# Shaping a minibinder for an aspartate kinase

A phenylalanine at the end of a helix gave this site its character. Beside it lay an alanine-rich helix studded with arginines, and nearby a loop carried a histidine and a glutamate. The target was an aspartate kinase from Archangiaceae, possibly a single domain of it, and the binder was a helical protein of 73 residues.

Target sequence: MHTITGLGGVNRRQVMKFGGAALATAARIRSAAARIGAEFSRGHQVIAVVSAMGDETDRLVELAAQLSSETAHAEVDAVLAAGEQVSAGLMALALQQFGIRARSFLASQIRIRTDGCFGNAGIVEIETARLEASLSRGELPVVAGFQGVDAEERLVTLGRGGSDMTAVALAVSLRADACELFKDVDGVFAEDPRRNPHARKLERISYEQMDALVRAGAQVLQRSAVQLAARHGVRLHVRSAFHEESGTWVGHDETELPLNPTHHLQKEVA

Starting binder: SSSDYDDDEVEEMIKELKKRFPGMSEETARKIVKLFVKGDYRELLRLIFNEDPDLYERVMIKLFSLEEEKENQ

This is the structural model for those sequences.
Amino acid sequence: MHTITGLGGVNRRQVMKFGGAALATAARIRSAAARIGAEFSRGHQVIAVVSAMGDETDRLVELAAQLSSETAHAEVDAVLAAGEQVSAGLMALALQQFGIRARSFLASQIRIRTDGCFGNAGIVEIETARLEASLSRGELPVVAGFQGVDAEERLVTLGRGGSDMTAVALAVSLRADACELFKDVDGVFAEDPRRNPHARKLERISYEQMDALVRAGAQVLQRSAVQLAARHGVRLHVRSAFHEESGTWVGHDETELPLNPTHHLQKEVA
Amino acid sequence: SSSDYDDDEVEEMIKELKKRFPGMSEETARKIVKLFVKGDYRELLRLIFNEDPDLYERVMIKLFSLEEEKENQ
């Protein structure tokens, strides 16, 4: 349950997702745990979502390929899903070093239900009871991203960008106030910073503008994650895992109010 | 690992911390680095966060970046 408080709304619920680059080493996992710990110490309920460490998913794809030519297969997905089991456990251990009662959850333990399409499953529903119980005990759930289950409770994987989809879907299902996505980039840029070193990071962007960037080839977010967030009004924060600076907020109300009559009179001012 | 720091490495971490955070006293930087190299993250959270929550995150990010640099040598 969320409450608005007179102390600046500090009793919030947040999903914090860490991509593989952010988890590539023990030091990086501890750094991510320190950031999670800061939000938890502010009194927020926090759900962490983790990708596999670094390039582990690619390594597992290569291993599976040595034993089967099939890529859309239940047992291939069982192999691929192992990466997030490892990172979820390691993150929970790191958080415990900070004195936080962290607990890992696999998709099968919380029932992240999917359409059952091996290698590219879509999330249908997330059962929230176990996560809500964990939060109510003052625990910090660490959810393995990228995974789900089919109707037979077999492990499936969510395809490209699956851990972002896990994070956004959890934020929707748990009614989180924000979904923070920690990446190896500083945020969303209007143009590719690799081609223009003076490209400016956007502080705020609408869901519609973000969708347009993704359709134009931006890879920082998957389109399906943006669409899900937009449909349910979940604010996204795309930010760096490697420094404390604010990233890019993707949302509805805070980014697209400049065209009322007063703002029209001020148009084109830098 | 984080527990394998010699005296020269500890002193270098202290110097890097003071360089990044010029308002931090030598005594505070030394206390923070000593807790960090011992792996006492519970006490680090208590010590820094209670004084200045925004400083805590910045300090911890810096310290773990230094640890990663050491591990890559």

The structures and outcomes described here were computed, and remain unverified by experiment.

At the start, binder Y41, R42, M60 and F64 surrounded that phenylalanine, target F98. The binder's fourth helix ran along the target's arginine-bearing helix, where binder E57, E67 and E68 formed salt bridges with target R35, R30 and R28, respectively. Each round made substitutions in the best design so far, called the parent.

## Round 1: R42K

With R42K, predicted binding held steady. In the binder's third helix, lysine lay against target F98 and G99 as arginine had, and the backbone hydrogen bond to target Q97 persisted. A bond between backbones needs no particular side chain, and lysine's long stem probably served as well as arginine's. The parent was retained.

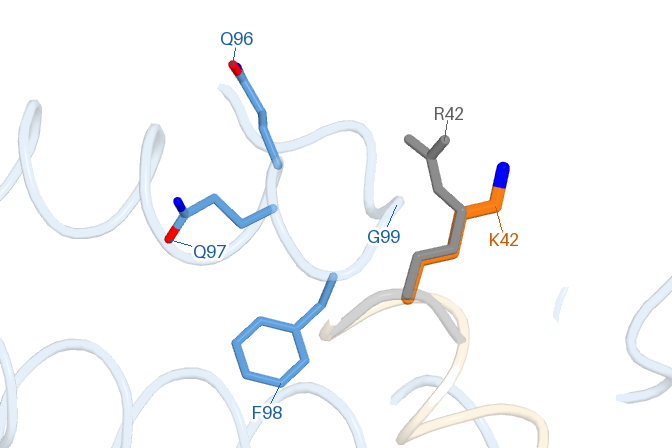
Binder R42K beside target Q97, F98 and G99, with the old side chain in gray, the new one in orange and target residues in blue. These views use one predicted model apiece and draw its polar contacts as dashes; the text follows the consensus of the predictions, so the two can differ.

## Round 2: L45R

As a variant of the parent, L45R was predicted to be a far weaker binder. The leucine, also in the third helix, had only grazed target G37, S41 and F98. Arginine leaned on F98 and hydrogen-bonded to its backbone and to S41, while binder E68 lost its hydrogen bond to target T25. The new bonds may not have repaid the cost of confining a large, charged group. The substitution was dropped.

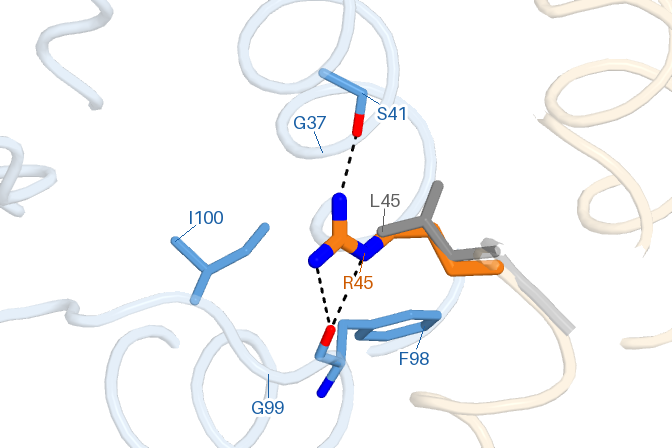
Binder L45R among target G37, S41, F98, G99 and I100.

## Round 3: R42N

With the parent as the baseline, R42N lowered predicted affinity. Asparagine kept both the backbone bond to target Q97 and the contact with F98 and G99, so the contacts did not explain the decline. Its short, polar side chain may have covered the surface less well, or supported the helix less than arginine or lysine. The parent stood.

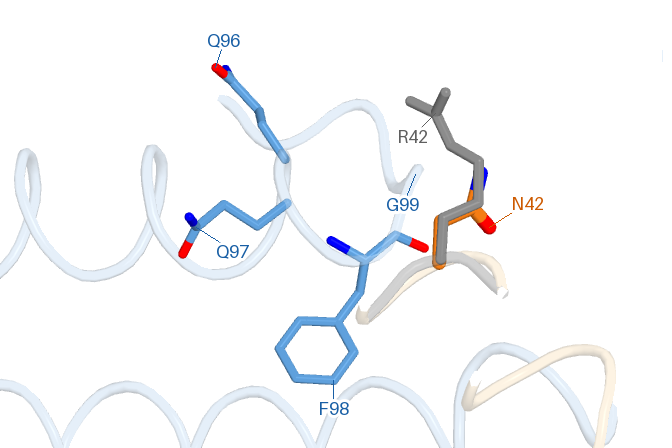
Binder R42N next to target Q97, F98 and G99.

## Round 4: R20L, R58V, F64M and E68M

These four substitutions, compared with the parent, were predicted to reduce affinity sharply. Binder R20 in the first helix and R58 in the fourth had formed salt bridges with target E244, whereas leucine and valine made no lasting contact. M64 still met target R30 and S31 but no longer reached F98. M68 rested against target A27 and R28, without glutamate's salt bridge to R28 or hydrogen bond to T25. Any of these losses could have mattered, and the set was discarded.

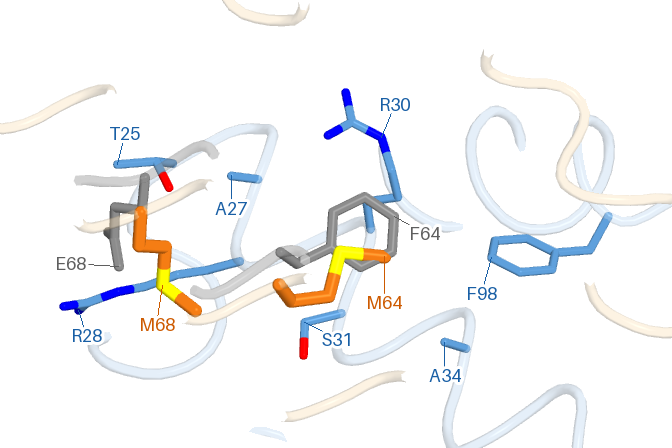
Binder F64M and E68M facing target T25, A27, R28, R30, S31 and F98.

## Round 5: F64D

In this binder, F64D greatly reduced predicted binding. The phenylalanine had extended from the fourth helix to cover target R30, S31 and F98; with aspartate, the binder could not be placed reliably. A small carboxylate presumably could not replace that broad nonpolar surface, even with an arginine nearby. F64 stayed.

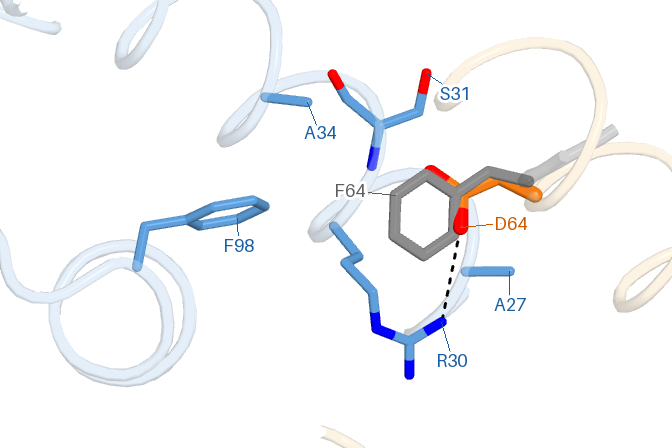
Binder F64D near target R30, S31 and F98.

## Round 6: E68D

In terms of binding the target, E68D was predicted to make the binder superior to the parent. Near the end of the fourth helix, aspartate preserved the hydrogen bond to target T25 and the salt bridge with R28, and added contact with A27. Being one methylene shorter, it may have held the same charge more snugly, with less flexibility to lose on binding. This design became the parent.

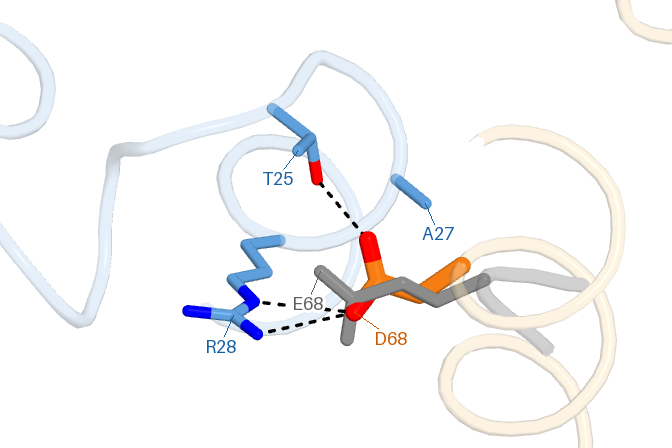
Binder E68D with target T25, A27 and R28.

## Round 7: L45R

With L45R, now alongside D68, predicted binding weakened. Where leucine had brushed target S41 and F98, arginine again hydrogen-bonded to S41 and the F98 backbone, this time resting against target I100. Extra hydrogen bonds had failed to help in either background, perhaps because arginine gave up favorable interactions with water to make them. Leucine was kept.

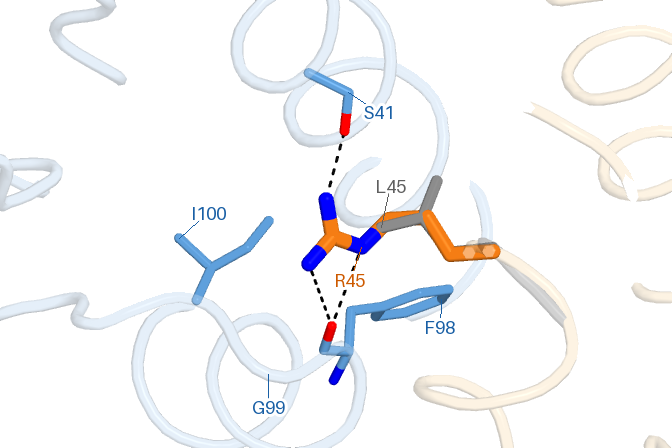
Binder L45R beside target S41, F98 and I100.

## Round 8: K18R, R42K, Y56F and K62F

The variant carrying these four substitutions was predicted to be a stronger binder than the parent. Binder positions 18 and 62 had no persistent target contact before or after, and K42 reproduced arginine's contacts. In the fourth helix, F56 kept tyrosine's contact with target A34 and A38 and also reached F98. Removing a hydroxyl plausibly suited this nonpolar patch, but Y56F was never tested alone, so the gain belonged to the set. All four were carried into the new parent.

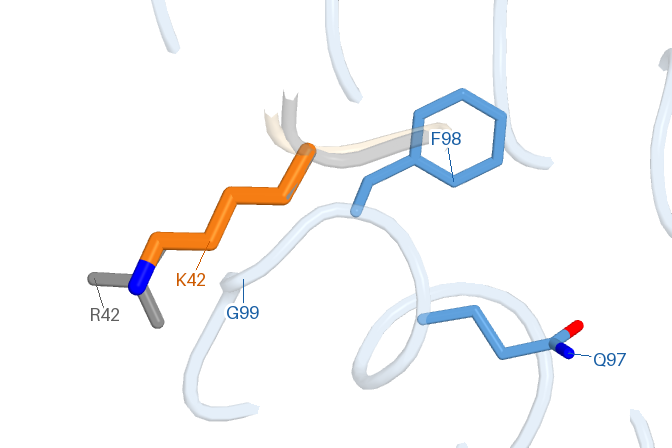
Binder R42K against target Q97, F98 and G99.

## Round 9: P53D, E57Y, M60L and I61H

Relative to the parent, this set lowered predicted affinity substantially. All four positions lay in the fourth helix. D53 formed a salt bridge with target R42, which proline had scarcely touched. Y57 traded the salt bridge with target R35 for a hydrogen bond, while removing a negative charge near target E39 and E244. L60 kept target A34 but lost F98.

H61 gave up isoleucine's contacts with target R35, H243 and E244 for hydrogen bonds to S31 and the F242 backbone. Binder D68 also ceased to nestle against target R28. The new polar bonds apparently did not offset the losses, although no single substitution could be blamed. None was kept.

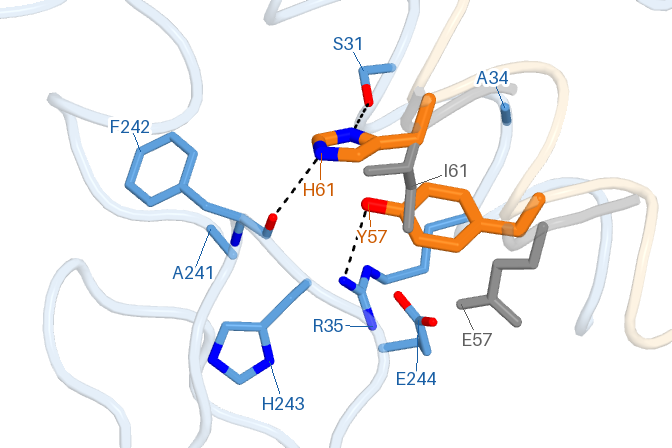
Binder E57Y and I61H among target S31, A34, R35, F242, H243 and E244.

## Round 10: I61N

I61N, compared with the parent, was predicted to reduce affinity severely. Isoleucine had fitted between target R35 on the helix and H243 and E244 on the loop; asparagine offered only a hydrogen bond to target S31. The effects spread: binder F64 lost target F98 and binder E67 lost target A27, while binder L45 settled against F98. Isoleucine's nonpolar bulk therefore seemed to help seat the whole fourth helix, and it was retained.

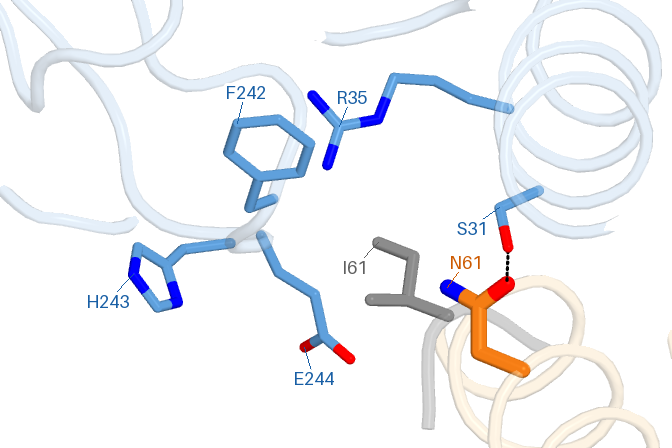
Binder I61N near target S31, R35, H243 and E244.

## Round 11: D8E, K42E, S65A and E71N

In this binder, these substitutions did not appreciably alter predicted binding. Binder positions 8 and 65 made no regular contact with the target in either form. E42 kept lysine's contacts with target Q97, F98 and G99 despite the reversed charge, suggesting that length mattered more than charge there. N71 lost glutamate's salt bridge with target R30, which thus appeared dispensable, though opposing effects could have cancelled. The parent was unchanged.

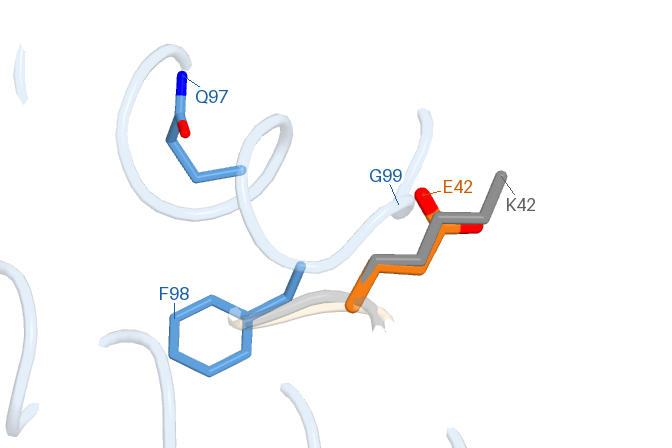
Binder K42E alongside target Q97, F98 and G99.

## Round 12: G23N, K34E, E51Q and N72Q

For binding the target, this group presumably left the binder on par with the parent. Binder positions 23 in a loop, 34 in the second helix and 51 in the third never engaged the target consistently. Near the binder's end, Q72 grazed target R28 where asparagine had grazed T25. These changes were probably too peripheral to matter, and they were not adopted.

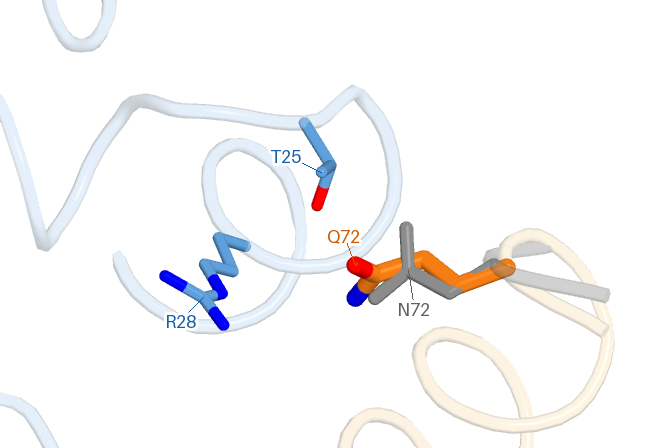
Binder N72Q near target T25 and R28.

## Round 13: K42L, E57K, M60L and I61V

With these four substitutions, predicted binding weakened drastically, and no dependable arrangement of the complex emerged. In the parent, binder K42 and M60 had touched target F98, E57 had paired with target R35, and I61 had spanned the target's helix and loop. Lysine at 57 might have repelled R35, and valine at 61 might have underfilled its space, but the effects could not be separated. The set was rejected.

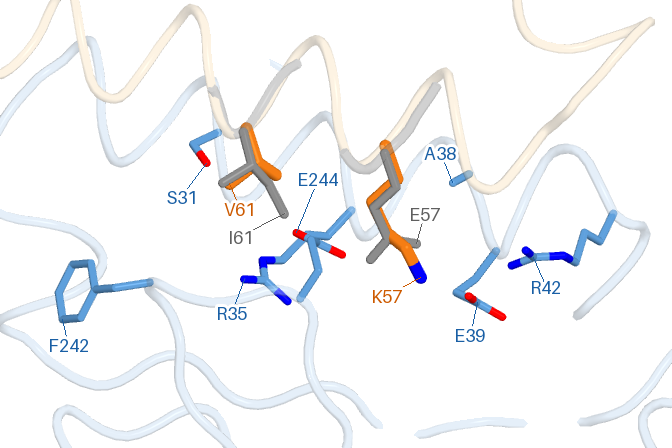
Binder E57K and I61V with target R35, E39, F242 and E244.

## Round 14: L45R, I61G, E67L and D68Q

This variant was predicted to be a much weaker binder than the parent, and its position on the target was uncertain. It combined the previously unfavorable arginine at binder position 45 with removal of the side chain at 61. It also eliminated the charges through which binder E67 and D68 had paired with target R30 and R28. Several of these changes probably contributed, and the parent remained.

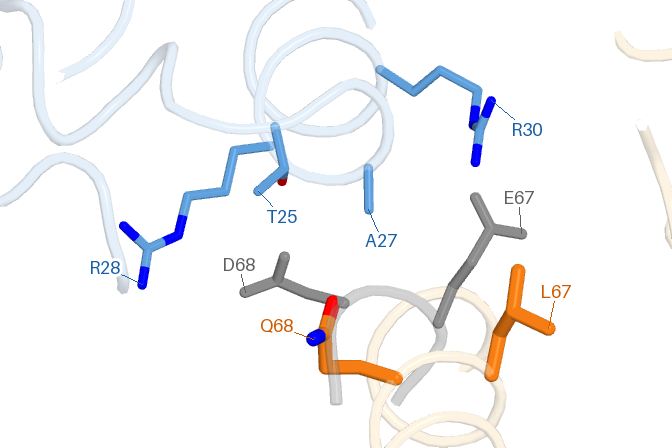
Binder D68Q and E67L facing target T25, A27, R28 and R30.

## What the target wanted

The best design came from round 8 and carried K18R, R42K, Y56F, K62F and E68D. It was predicted to bind far better than the starting design, with a confidently modelled interface.

Final binder: SSSDYDDDEVEEMIKELRKRFPGMSEETARKIVKLFVKGDYKELLRLIFNEDPDLFERVMIFLFSLEDEKENQ

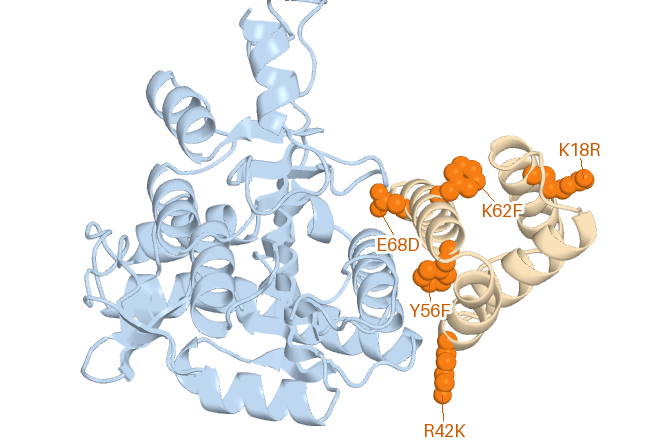
The final complex, with the target in pale blue, the binder in pale orange and side chains that differ from the start as orange spheres.

The predictions favored a largely nonpolar center, with binder Y41, F56, M60 and F64 around target F98, binder F49 over target A38, and binder I61 between target R35 and the H243–E244 loop. Single substitutions gave the clearest support for keeping hydrophobic bulk at 61 and 64. Binder position 42 accepted long side chains of either charge, while position 45 did better with leucine than arginine.

Around that center, the favored design matched the target's charges: binder D54, E57, E67 and D68 paired with target R42, R35, R30 and R28, respectively, and binder R58 with target E244. Only position 68 was probed alone, and there aspartate outperformed glutamate. The predictions argued against small polar residues at 61 and 64, asparagine at 42 and arginine at 45, and more broadly against trading a close nonpolar fit for extra hydrogen bonds.